The target is a bacterial cyclopropane fatty acid synthase/methyltransferase, with the sequence: MSRARTAPDNAPTMTEHPLQPDADPVTEEQMRAAWVGEMPSLTGRVEVREYDPGWPRLYEREAARLRGVLGERVLALDHVGSTAVPGLPAKPVIDIDLTLADSADEAAYLPLLEAAGYRLVVREPDWHEHRMFKGPDTNINLHVWTPGSPEAARHLIFRDWLRSTPEDRRRYGELKLALSEQDFAYVHEYNNAKAPLILEIYARALAAGGR

The starting design is a 77-residue minibinder: MKFEDVKKLIVEFYENPDGGRYMIFEVDGETFVIYPPPSFTEEDYEEFKKSFIKGFKGNPEAMIEILKSLTFYDVYK

The site centers on a target helix that presents the nonpolar side chains of Ala195, Pro196, Ile198 and Leu199. The binder covers them with Ile34, Phe40, Phe48 and, from its second helix, Ile66, Leu67 and Leu70. Around this patch, binder Asp44, Glu47 and Glu65 form salt bridges with target Arg171, Arg204 and Arg154, respectively.

All structures and outcomes here are computed, not measured in the laboratory. Each design is made from, and compared with, the best so far, called the working design.

## Design 1

Against the starting design, I34D/E65H/Y73S is predicted to lose heavily on binding. No reliable bound arrangement emerges. Binder Ile34, on the third strand, originally rests against target Leu19 and Pro196, where aspartate would put a charge on a nonpolar surface. Histidine probably forfeits the salt bridge from binder Glu65 to target Arg154, while binder Tyr73 has no stable contact to lose. The three effects cannot be separated.

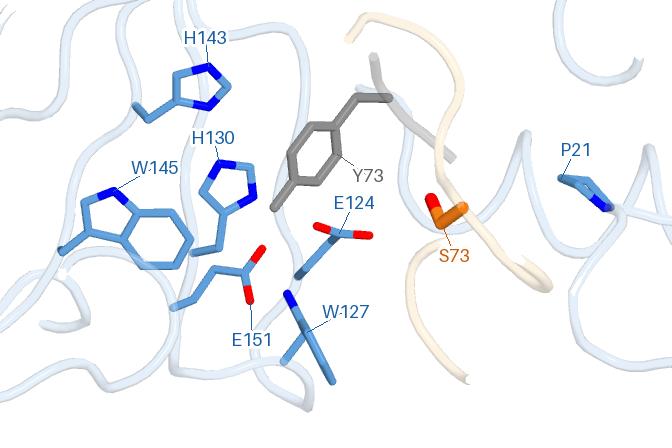
Y73S, overlaid on the earlier pose near target Glu124, Trp127 and His130, with the old side chain gray, the new one orange and target residues blue. The close-ups each come from a single predicted structure, whose polar contacts are dashed; only those that persist from model to model count as bonds in the text.

## Design 2

With L67M, the binder is expected to bind about as before. Leucine and methionine at this second-helix position both lie against target Leu199, which suggests that a flexible nonpolar side chain of similar size serves equally well. The substitution is not kept.

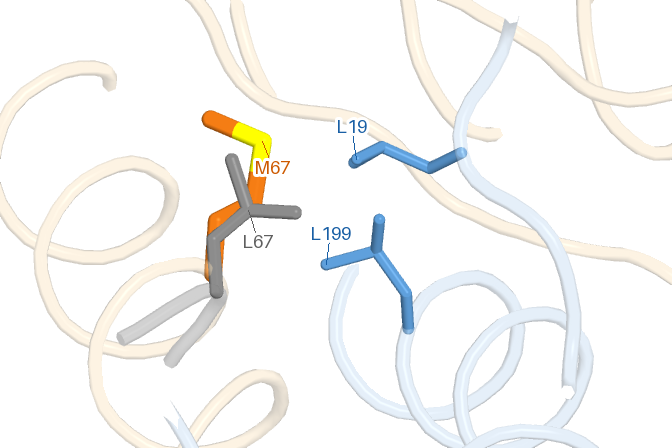
L67M beside target Leu19 and Leu199.

## Design 3

For A62H/L70F/Y76F, predicted binding is sharply down, and the binder cannot be placed with confidence. In the working design, binder Leu70 fits against target Ala195, Ile198 and Leu199, while binder Ala62 and Tyr76 only graze the surface. A rigid phenyl ring at position 70 may be too bulky for that fit, although the other substitutions could contribute.

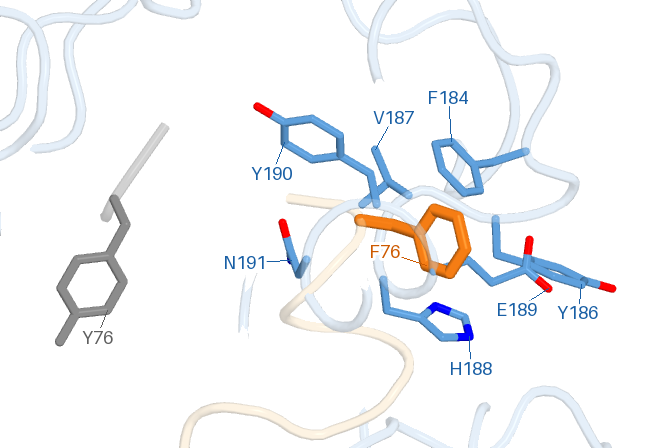
Y76F, overlaid on the earlier pose near target Phe184, Tyr190 and Asn191.

## Design 4

After S69G, modelled binding moves neither up nor down. Binder Ser69, in the second helix, leans on target Trp127, which glycine hardly reaches. The binder shifts, and its Phe48 picks up target Glu200. The serine contact is apparently either minor or compensated, and the starting design stays in place.

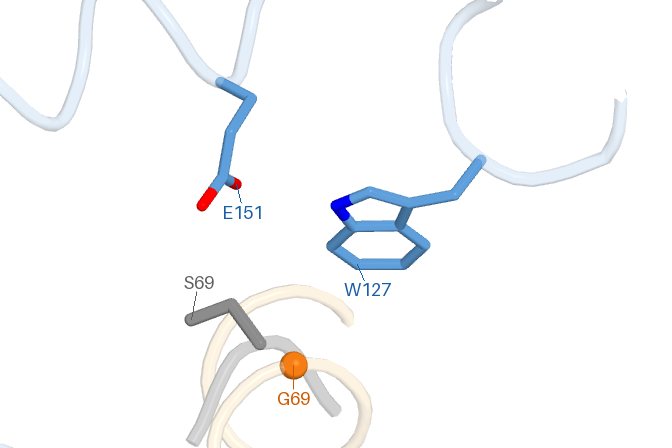
S69G with target Trp127 and Glu151.

## Design 5

The V33P/E65P/L67M variant is predicted to bind far less strongly. It has no dependable pose, whereas the working design sets its Val33 against target His17 and its Glu65 against target Trp127, His128 and Arg154. Because L67M alone is neutral, suspicion falls on the prolines. Proline lacks a backbone amide hydrogen and could disrupt both the third strand and the second helix.

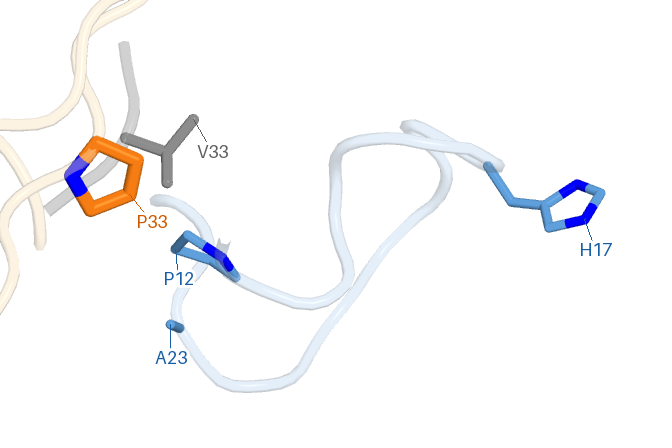
V33P with target Pro12, His17 and Ala23.

## Design 6

The expected effect of E15Y/Y22W/I34W on affinity is strongly detrimental. Again the complex is poorly defined. Beforehand, binder Glu15 and Tyr22 touch target Ala4 and Ala7, and binder Ile34 touches target Leu19 and Pro196. Larger aromatic groups on three strands may crowd the interface or disturb the fold, but none is tested alone.

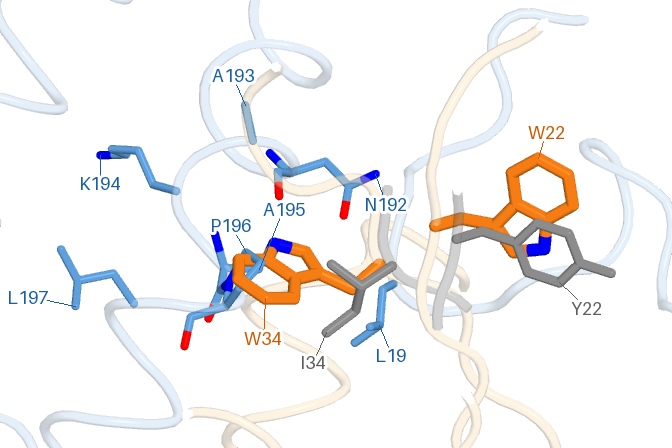
Y22W/I34W, overlaid on the earlier pose near target Leu19, Ala195 and Pro196.

## Design 7

Against the working design, D74R is predicted to win on binding. Binder Asp74, in the C-terminal loop, only brushes target Asn191, and the arginine finds no consistent partner. The pose shifts, however: binder Tyr22, Pro37 and Phe48 gain contacts with target Gln20, Ala193 and Glu200, while the salt bridges to target Arg171 and Arg204 disappear. The charge reversal may act indirectly, since the arginine's own contacts do not explain the gain. This becomes the working design.

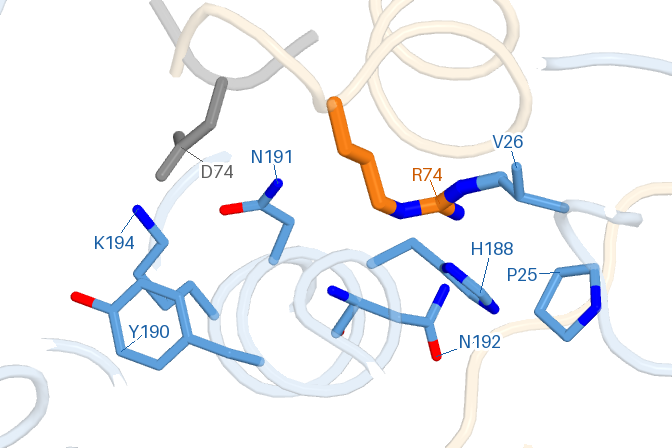
D74R with target Val26, Asn191 and Lys194.

## Design 8

With F72K/Y73G/K77F, the binder is expected to bind more readily. Its terminal Lys77 merely skirts target Glu151, His155 and Lys194. Phenylalanine there nestles against target Gly81, Asp95, His155 and Phe158, and its backbone hydrogen-bonds to target Lys194. Binder Lys72 and Gly73 touch only lightly, and binder Glu65 and Ser69 lose some packing as the pose moves.

An aromatic ring settling among other rings is the most visible explanation, though glycine may also help by letting the loop bend. All three substitutions are carried forward.

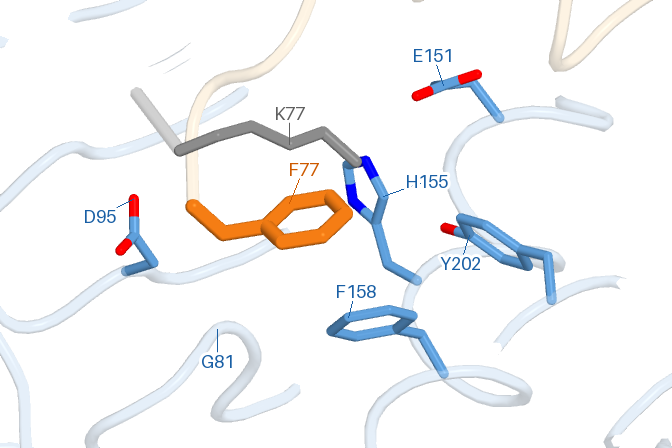
K77F with target Gly81, Asp95, His155 and Phe158.

## Design 9

For V33T/D44Q/K72S, predicted binding is flat. Binder Val33 gives up its contact with target Pro21, and binder Asp44 and Lys72 give up glancing contacts with target Arg171 and Val26. None of the polar replacements engages the target steadily, so these positions appear peripheral in this pose. The working design is unchanged.

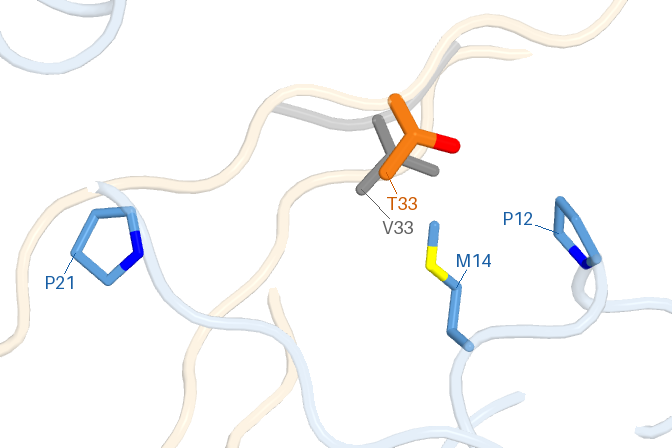
V33T with target Pro12, Met14 and Pro21.

## Design 10

After Y22T/S51R/G55Y, modelled binding moves downward. In the binder's first helix, Ser51 hydrogen-bonds to target Arg204. Arginine trades that bond for a salt bridge with target Glu200, and binder Tyr55 reaches target Ala203. Binder Thr22 loses the tyrosine's faint contact with target Gln20. The binder also shifts, gaining hydrogen bonds to target Asn192 but losing strand contacts with target His17, Pro21 and Leu199. The new interactions apparently fail to repay the losses, and the design is set aside.

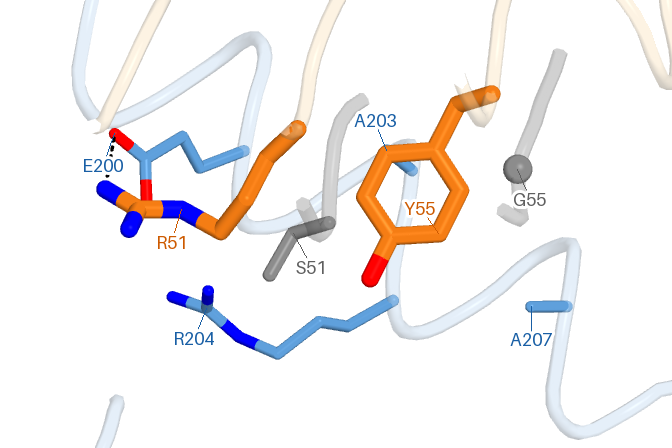
S51R/G55Y with target Glu200, Ala203, Arg204 and Ala207.

## Design 11

The I24V/L70I/K72E variant is predicted to bind more strongly. On the second strand, binder Val24 keeps target His17 but releases Pro21. Binder Ile70 keeps target Ala195 and Leu199 but releases Ile198, and binder Glu72 lies loosely by target Val26 and Trp127.

The added packing lies elsewhere: binder Phe13, Pro36 and Pro37 meet target Ala4, Pro196 and Ala193, although binder Phe25 and Phe52 leave target Leu199. Small changes in nonpolar shape may let the whole binder seat better, but no single substitution can take the credit. All three enter the working design.

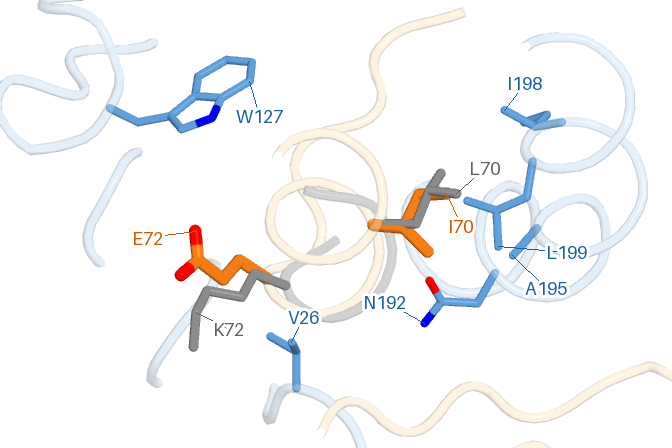
L70I/K72E with target Val26, Trp127, Ala195 and Leu199.

## Design 12

No appreciable effect on affinity is expected from M23I/A62L/I70V. Binder Ile23 loses the methionine's contact with target Pro196, and binder position 62 moves from target Leu206 to Pro150. Binder Val70 still covers target Ala195 and Leu199, suggesting that a smaller branched side chain suffices. In the shifted pose, binder Phe25 and Ile34 reach target Leu199, perhaps offsetting lost polar links to target Arg204 and Asp126. The substitutions are not retained.

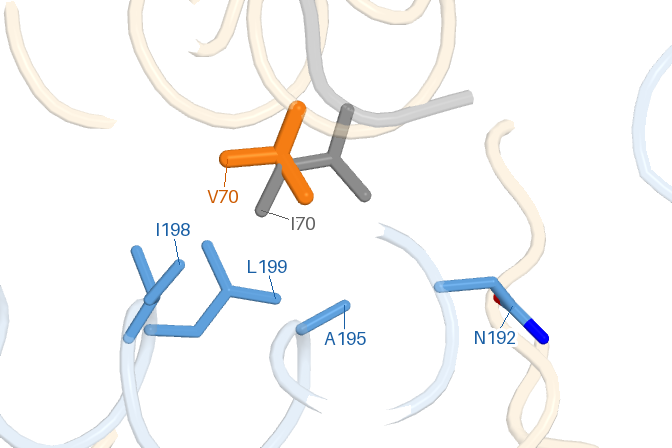
I70V with target Ala195, Ile198 and Leu199.

## Design 13

Against the working design, F40L/E46D/K49R is predicted to lose on binding. Binder Phe40 reaches from a loop to target Pro196, and leucine fails to hold that contact. Nearby, binder Pro36 and Pro37 also disengage as the pose shifts. Binder positions 46 and 49 have no lasting contact before or after, so the lost ring is a plausible cause, though aspartate could also weaken the first helix. The design is dropped.

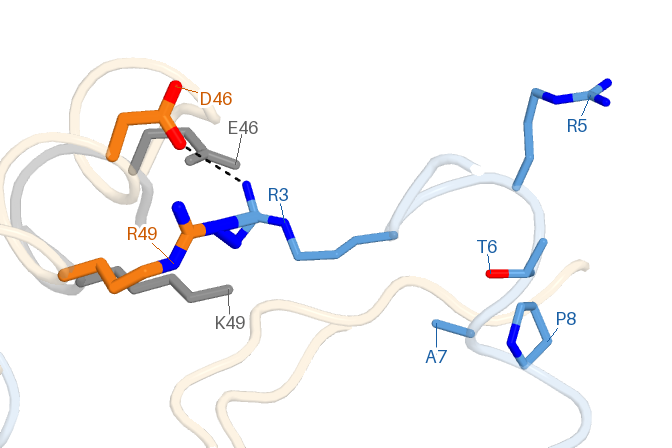
E46D/K49R with target Arg3, Arg5 and Pro8.

## Design 14

With P36H/E72A/G73Y, the binder is expected to bind much less readily. Binder His36 still touches target Pro196, and binder Ala72 loses only marginal contacts. The restored Tyr73 even packs against target Gln30 and Met31 and hydrogen-bonds to their backbone. Yet the binder moves, pulling its Met23, Tyr35 and Pro37 off target Pro196, Pro25 and Ala193. Replacing a proline and a glycine may reshape two loops at a cost greater than the local gain. The working design stands.

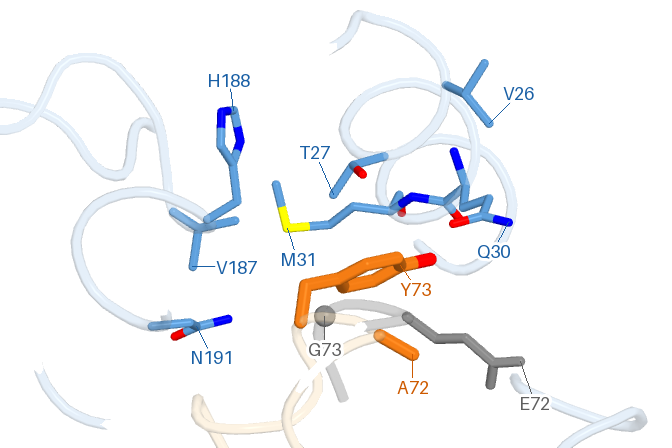
E72A/G73Y with target Val26, Gln30 and Met31.

## Design 15

For K8S, computed binding is essentially level. Neither side chain at this binder loop position holds on to the target. Elsewhere, contacts with target Leu19 and Pro21 appear and others with target Ala4 vanish, seemingly an even exchange. The substitution is not adopted.

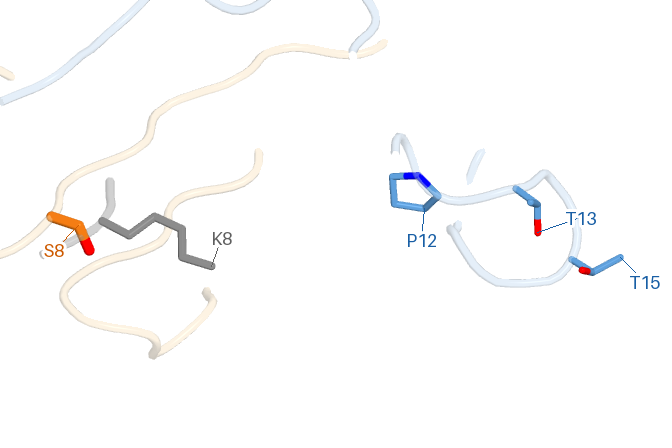
K8S with target Pro12, Thr13 and Thr15.

## The resulting binder

The best overall is Design 11, which carries I24V/L70I/F72E/Y73G/D74R/K77F relative to the start. It is predicted to bind far better than the starting design, through a confidently modelled interface.

Its sequence is: MKFEDVKKLIVEFYENPDGGRYMVFEVDGETFVIYPPPSFTEEDYEEFKKSFIKGFKGNPEAMIEILKSITEGRVYF

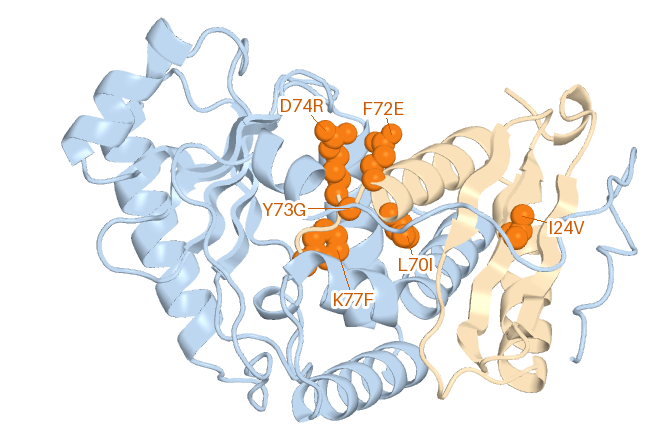
The whole final complex, with the target pale blue, the binder pale orange and side chains that differ from the start as orange spheres.

## What the target asks of a binder

The predictions favor close nonpolar cover of target Ala195, Pro196 and Leu199. Binder Ile34, Pro36, Phe40 and Phe48 gather around the proline, and binder Ile66, Leu67 and Ile70 around the leucine. An aromatic ring appears to suit position 40, and moderately sized aliphatic side chains suit positions 34, 67 and 70. At the edge, the binder's small Ser51 hydrogen-bonds to target Arg204.

They also favor a second anchor in the binder's C-terminal loop, with glycine at 73, arginine at 74 and aromatic rings at 76 and 77. In the final complex, binder Arg74 pairs with target Glu124 and Asp126. Binder Tyr76 lies among target Trp127, His130, Met132 and His143, and binder Phe77 rests against target Gly81, His155 and Phe158.

The predictions disfavor designs with prolines in the third strand and second helix, charge or great bulk at binder position 34, a ring at 70, or joint replacement of Pro36 and Gly73. Each of these warnings is inferred from grouped substitutions. A new local contact seems worth having only if the rest of the binder stays well seated.